Designing an antibody Fv against the GGDEF domain of PA2567

The binder covers a patch of helices and adjoining loops on the GGDEF domain of PA2567, a cyclic di-GMP phosphodiesterase from Pseudomonas aeruginosa. This surface mixes hydrophobic side chains with acidic residues and arginines. All structures and binding effects here are computed predictions, not laboratory measurements.

Target sequence: GALTVIAADLLPLALLNTIIRTLGYPFSNDLMLEARDRIRAELPDFTLYKISPTRFGLLLPRQQQEETESVCLRLLRAFESPVVCRGIPIKANVGLGVLPLADDTLDGDQDWLRLVVSAADDARDRGVGWARYNPP

Starting design: VH: EVQLVQSGAEVKKPGESLKISCKGSGYTFTSYWVAWVRQMPGKGLEWMGMINIGNSVTRYSPSFQGQVTISADKSITTAYLQWSSLKASDTAMYYCAREDWKPYVPLAYWGQGTLVTVSS VL: DIVMTQTPLSSPVTLGQPASISCRSSQSLLSRYGFTFLSWLQQRPGQPPRLLIYKVSNRFSGVPDRFSGSGAGTDFTLKISRVEAEDVGVYYCMQSLESPLTFGGGTKVEIK

The predicted pose of the binder on its target:
């Protein structure tokens, strides 16, 4: 059956780099761990994968694909409030990308990661919170 | 069909403990947030707090922090609201409410309510 | 905490006539991501609350089309186009943008 990938991009990389310069690398690492913990608290039934320094991934199997929008809205609402790291509130700038896949795509084609990340970047750029990948 | 069935009405004296329950059925996810809402006699609705059934993470309204305990038993999809020492001012109707994920809405489904009466 | 203020407190209405209920929030309910987290609940006499409208204007499953919601930002309205006897009760607006979730004080709709 089909599988849906959600990529959650929490901060533009430039903002992460600014945080590293001003508050240090250990702070930036703790910030991403706090964000991870917030996602885990909201969605405990989903395995969370680290994709990149600012991105996490979730997989929705076939049985749960109809709940994609609700997962996205739940995550976006969760990040309406700043992430408090060492007492310092940091506003996330979330973009969520959604990519439906066939079951065997993850094993043989790494292009799906680029596509889902592109959708997440698009969602952030357009200010809509989440977007399904729309092929050209 | 999503249903929330609450435990029955309670008549208690000040100082007694109490634990009331809200059992959910008719759904397959265990990651739902269940909230408790108080309605004092003749008054409106007050959100007391909520719990995620899947991981027992809890959040309380500041007005109720330290006044009640919210807990859950994931294996039977049940949330609980508990007082260690009831006061007469705890006399109220208590509702549980659960979110929906299709569409995503907090407090979409409501239990029938549990009337708690605390009097000498 | 976001304060929700409803008017009127009581709305006596003749059967078959419209009713309109206003809700004002102390701050915008528009999410940074473009969603507005405002709901309307109905509580009939002796019954638990029941969800009518979510995200400002979307009717929940099983809600008759005589109920409609509108508004933006801090100002929201629930309308009943033709009040029926079964519409008697108290109506609450609710915000779910942030914790604690908060409700309006309620508006009683009654048949005069």
């Amino acid at each position: 059956g089909a599988l849906t990938v959600i990529a959650a991009d929490l901060l533009p990389l430039a903002l992460l780099n600014t945080i590293i310069r001003t508050l240090g690398y250990p702070f930036s690492n703790d910030l991403m761990l706090e964000a991870r913990d917030r996602i885990r608290a909201e969605l405990p039934d989903f395995t969370l994968y680290k994709i990149s320094p600012t991105r996490f991934g979730l997989l929705l199997p076939r049985q749960q694909q109809e709940e994609t929008e609700s997962v996205c809205l739940r995550l976006l609402r969760a990040f309406e409030s700043p992430v408090v790291c060492r007492g310092i509130p940091i506003k996330a700038n979330v973009g969520l990308g959604v990519l439906p896949l066939a079951d065997d795509t993850l094993d043989g084609d790494q292009d799906w990661l680029r596509l889902v990340v592109s959708a997440a970047d698009d969602a952030r750029d357009r200010g809509v919170g989440w977007a399904r990948y729309n092929p050209p | 069909e999503v249903q929330l069935v609450q435990s029955g009405a309670e008549v208690k004296k000040p100082g007694e403990s109490l634990k009331i329950s809200c059992k959910g059925s008719g759904y397959t996810f265990t990651s739902y947030w269940v909230a408790w809402v108080r309605q004092m006699p003749g008054k409106g609705l007050e959100w007391m707090g909520m719990i995620n059934i899947g991981n027992s993470v809890t959040r309380y309204s500041p007005s109720f922090q330290g006044q009640v305990t919210i807990s859950a038993d994931k294996s039977i999809t049940t949330a609980y609201l508990q007082w260690s020492s009831l006061k007469a001012s705890d006399t109220a109707m208590y509702y549980c409410a659960r979110e929906d994920w299709k569409p995503y809405v907090p407090l979409a489904y409501w239990g029938q309510g549990t009337l708690v009466t605390v009097s000498s | 905490d976001i304060v929700m203020t409803q008017t009127p407190l009581s709305s006596p209405v003749t059967l078959g006539q419209p009713a309109s209920i206003s809700c004002r929030s102390s701050q915008s309910l528009l999410s940074r991501y473009g969603f507005t987290f405002l709901s309307w609940l109905q509580q009939r006499p002796g019954q638990p609350p029941r969800l009518l409208i979510y995200k400002v204007s979307n009717r929940f499953s099983g809600v008759p089309d005589r109920f409609s919601g509108s508004g933006a930002g801090t100002d929201f309205t629930l309308k009943i186009s033709r009040v029926e006897a079964e519409d008697v009760g108290v109506y609450y607006c609710m915000q779910s943008l942030e914790s604690p979730l908060t409700f309006g004080g309620g508006t009683k709709v009654e048949i005069k």

Numbering is sequential along each chain. Binder residues are marked VH or VL, and unmarked residues belong to the target. Each candidate modifies the working design, the best so far.

1. Is the candidate with VL L to V at position 30 and E to Q at position 98 predicted to bind more strongly? No, it appears comparable. Valine, like leucine, only grazes E80, and neither residue at VL 98 makes a lasting contact. The starting design stays.

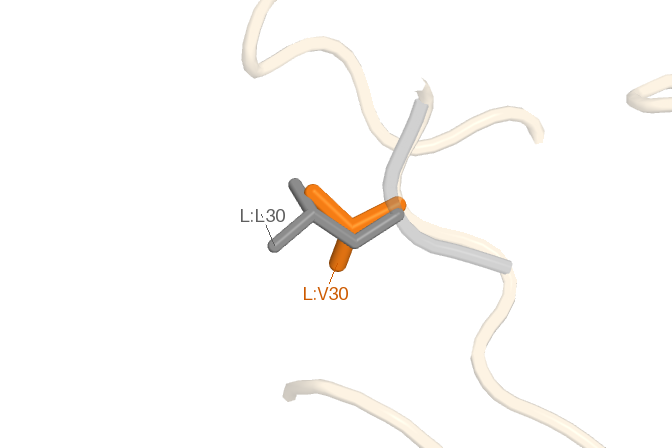
VL L to V at position 30, with the old side chain gray and the new orange; target residues, blue in close-ups, are too distant to appear. Throughout, dashed lines are the polar contacts of just the one model drawn; the text counts only contacts that most of the models share.

2. Is it fair to expect VH G to R at position 54 and W to F at position 101 to outperform the working design? No, the candidate falls far short. The glycine has no regular partner, whereas VH W101 rests against L43, F46, V71 and R74. A smaller ring may underfill that site, but the candidate cannot be placed reliably, and the arginine could also be responsible.

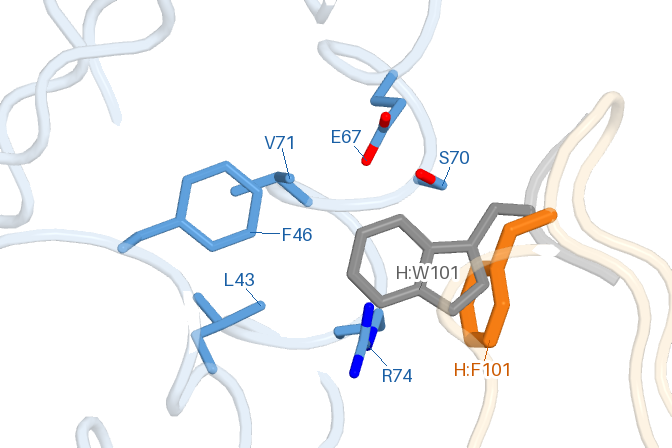
VH W to F at position 101, with target L43, F46, V71 and R74.

3. Does the candidate with VH P to Q at position 106 and VL Y to L at position 33 lose predicted affinity? Yes, a great deal. The proline only brushes R77, but VL Y33 lies against L76, V94 and G129 and hydrogen-bonds to the V94 backbone. Leucine lacks both ring and hydroxyl, a plausible cause, though no dependable pose emerges to confirm it.

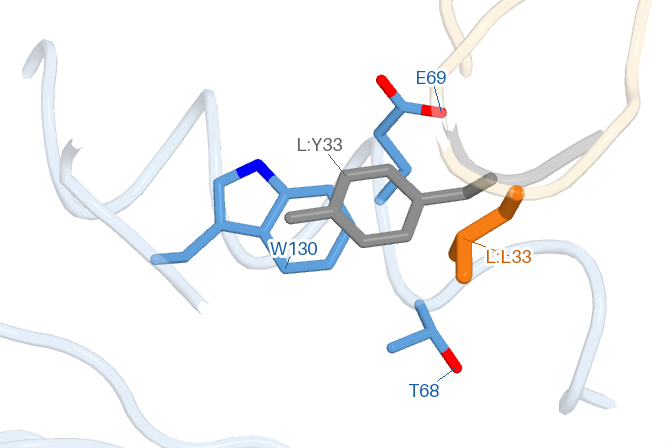
VL Y to L at position 33, with the old binder overlaid on the new pose near target T68, E69 and W130.

4. Are VH F to S at position 29 and S to F at position 31 predicted to strengthen binding? No, it looks similar. VH 29 gives up Q64 but gains a hydrogen bond to E67. VH 31 exchanges its P44 contact and hydrogen bonds to D45 for packing against D45 and Q64. These trades may cancel.

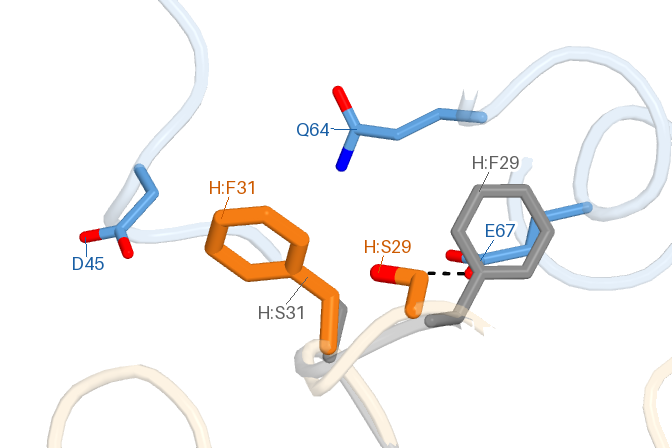
VH F to S at position 29 and S to F at position 31, with the old binder overlaid on the new pose near target D45, Q64 and E67.

5. Can VH F to R at position 29 and VL E to Q at position 98 be expected to outperform the working design? Yes, this candidate does better. Where phenylalanine lies against Q64 and E67, arginine forms salt bridges with D45 and E67. VL Q98 merely skirts R77 and also appears in the neutral candidate 1, so charge pairing is the likelier explanation. Both substitutions carry forward.

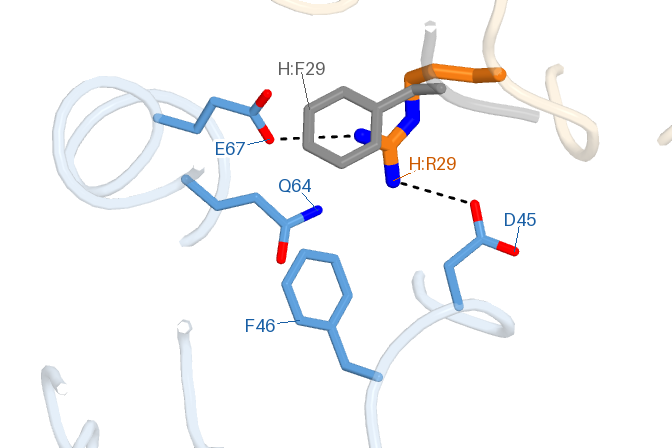
VH F to R at position 29, with target D45, F46, Q64 and E67.

6. Do VH I to L at position 53 and VL S to Q at position 99 cost predicted affinity? No, it rises. VH 53 has no steady contact before or after, and VL 99 stays at the fringe of R77, so direct contacts do not explain the gain. Hydrogen bonds appear from VH S31 to D45 and VH Y104 to R77, perhaps through small loop adjustments. Both substitutions join the working design.

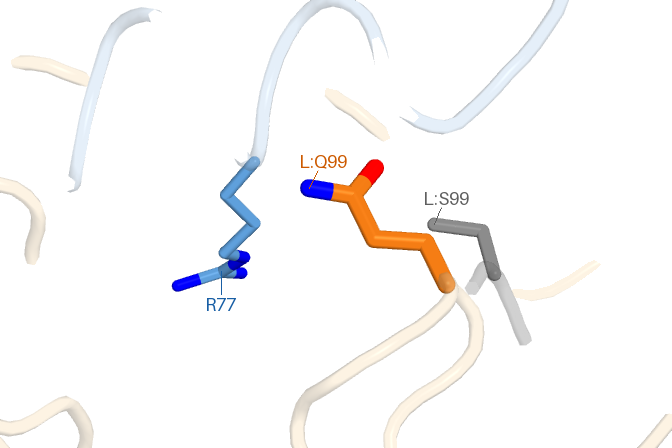
VL S to Q at position 99, with target R77.

7. Is the candidate with VL L to D at position 30 and L to M at position 97 predicted to bind more strongly? No, it appears slightly weaker. VL 30 loses its faint contact with E80, and methionine only grazes E80 where VL L97 packs against it. A looser fit around this glutamate may account for the dip.

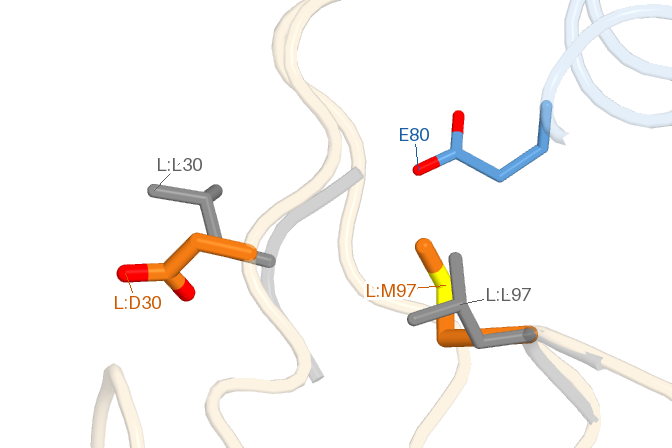
VL L to D at position 30 and L to M at position 97, with target E80.

8. Is it fair to expect VH T to K at position 30 and VL R to A at position 32 to beat the working design? No, the two designs are on par. Threonine barely reaches D45, whereas lysine forms a salt bridge with E67, although VH R29 loses both of its own. Alanine gives up packing against E80 and K91 and hydrogen bonds to the F79 and A92 backbones, while VL Y33 picks up A92. Neighbors seem to compensate for one another.

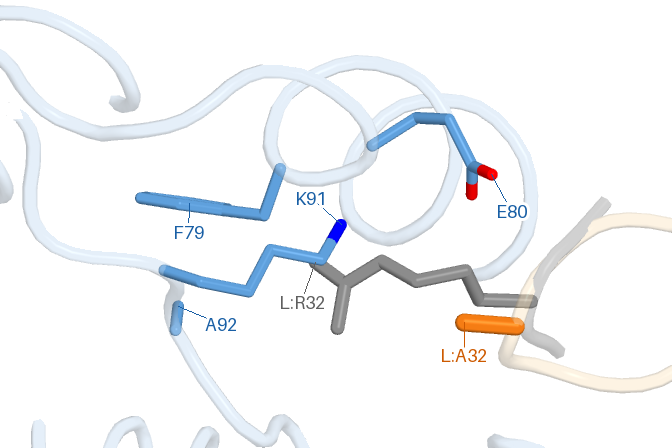
VL R to A at position 32, with target F79, E80, K91 and A92.

9. Does the candidate with VH W to Q at position 101 and VL S to Q at position 96 lose predicted affinity? Yes, heavily. VH Q101 keeps the backbone hydrogen bond to S70 but none of tryptophan's packing, suggesting that a smaller, polar side chain suits this hydrophobic site poorly. VL 96 also loses its backbone hydrogen bond to R77, and the VH R29 salt bridges disappear.

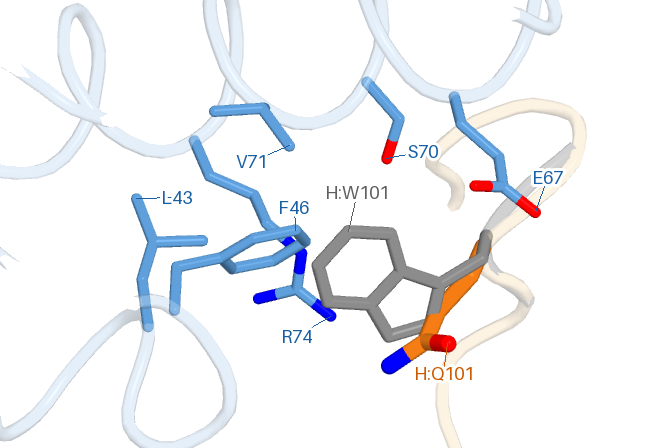
VH W to Q at position 101, with target L43, F46, S70 and V71.

10. Are VH P to Q at position 106 and VL L to N at position 97 predicted to strengthen binding? Yes, slightly. VH 106 still only brushes R77, and asparagine gives up leucine's packing against E80, so neither explains the gain directly. Elsewhere, VL Y33 adds a hydrogen bond to the A92 backbone and VL F37 meets L73, which may help. Both substitutions are kept, and the tolerance of VH Q106 points to the lost tyrosine as the problem in candidate 3.

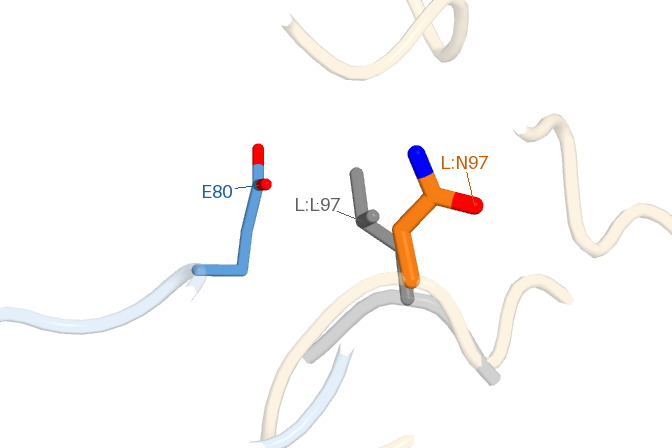
VL L to N at position 97, with target E80.

11. Can VL S to D at position 96 and N to L at position 97 be expected to outperform the working design? No, the candidate underperforms. Marginal contacts become firmer, as aspartate forms a salt bridge with R77 and leucine settles against E80. However, hydrogen bonds from VH Y104 to R77 and VL S31 to E80 vanish, possibly outweighing those gains.

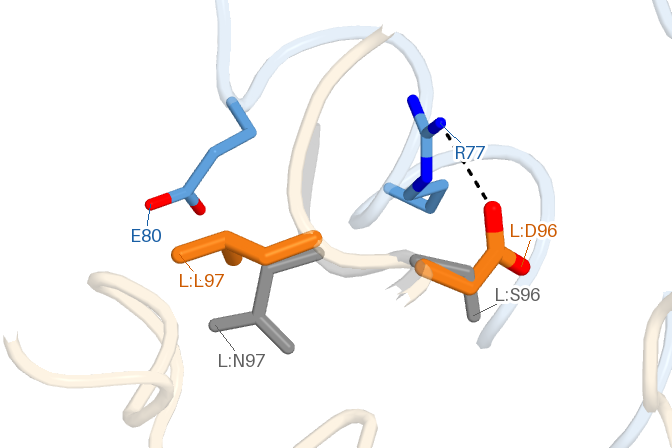
VL S to D at position 96 and N to L at position 97, with target R77 and E80.

12. Do VH Q to P at position 106 and VL L to D at position 30 cost predicted affinity? No, it is preserved. VH 106 loses only a glancing contact with R77, and VL 30 has no steady partner either way. Both positions seem peripheral, and the working design stays.

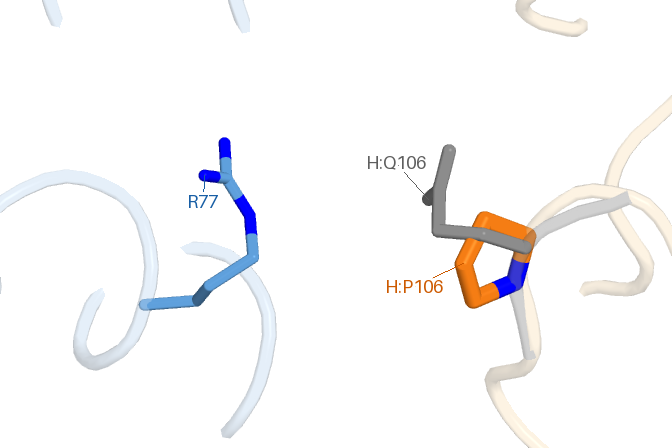
VH Q to P at position 106, with target R77.

13. Is the candidate with VH R to T at position 29 and VL S to T at position 96 predicted to bind more strongly? No, it appears weaker. Short and uncharged, VH T29 cannot replace the salt bridges to D45 and E67. That loss probably outweighs the change at VL 96, where a slight contact with R77 becomes a backbone hydrogen bond.

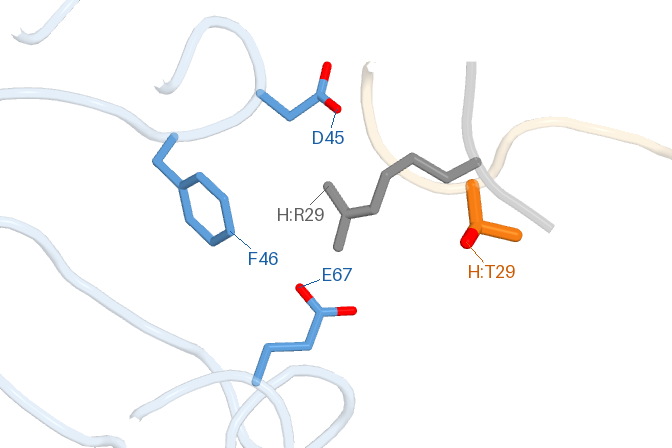
VH R to T at position 29, with target D45, F46 and E67.

14. Is it fair to expect VH W to Y at position 101 and VL F to L at position 37 to beat the working design? No, the candidate does far worse. Tyrosine retains only E67 among tryptophan's packing partners, and its backbone bonds to R74 instead of S70. Leucine loses phenylalanine's contacts with L73 and R77. Either reduction in aromatic surface could contribute.

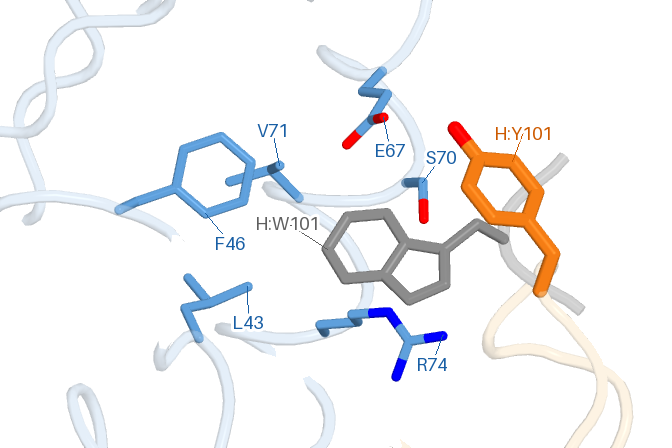
VH W to Y at position 101, with target L43, F46, E67, V71 and R74.

15. Does the candidate with VH N to S at position 55 and VL N to M at position 97 lose predicted affinity? Yes, it does. Serine preserves the hydrogen bond to the A41 backbone and the P44 contact, and VL 97 remains marginal, so local contacts explain little. The cost may be indirect, since VH R29 loses its D45 salt bridge and VH W101 its backbone bond to S70.

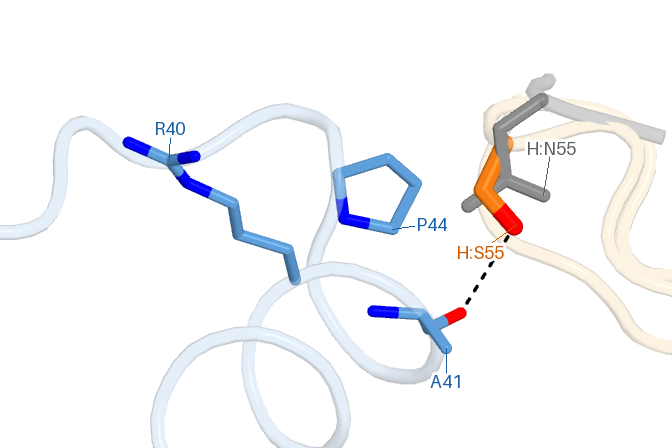
VH N to S at position 55, with target R40, A41 and P44.

The best design overall is candidate 10, which has a confidently modelled interface and is predicted to bind far better than the start. Its substitutions give VH R29, VH L53, VH Q106, VL N97, VL Q98 and VL Q99.

Final design: VH: EVQLVQSGAEVKKPGESLKISCKGSGYTRTSYWVAWVRQMPGKGLEWMGMINLGNSVTRYSPSFQGQVTISADKSITTAYLQWSSLKASDTAMYYCAREDWKPYVQLAYWGQGTLVTVSS VL: DIVMTQTPLSSPVTLGQPASISCRSSQSLLSRYGFTFLSWLQQRPGQPPRLLIYKVSNRFSGVPDRFSGSGAGTDFTLKISRVEAEDVGVYYCMQSNQQPLTFGGGTKVEIK

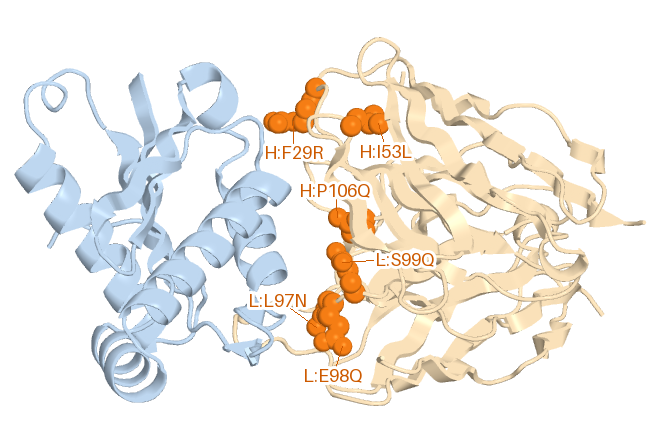
The final complex, with the target pale blue, the binder pale orange and side chains that differ from the start as orange spheres.

The predictions favor large aromatic side chains on the target's hydrophobic patches: tryptophan at VH 101 against L43, F46 and V71, and tyrosine at VL 33 against L76 and V94, where it also bonds to the backbone. VH Y104 and VL F37 cover L73 and R77. Around this core they favor complementary charge, especially arginine at VH 29 facing D45 and E67. VH E99 pairs with R74 and VH K102 with E66, though neither these nor VH Y104 is varied.

They disfavor shrinking the aromatic anchors, even to another ring at VH 101, and adding a contact to R77 or E80 at the expense of existing hydrogen bonds. VL 30, VL 32 and VH 106 look more tolerant. Because every candidate pairs two substitutions, each preference remains an inference.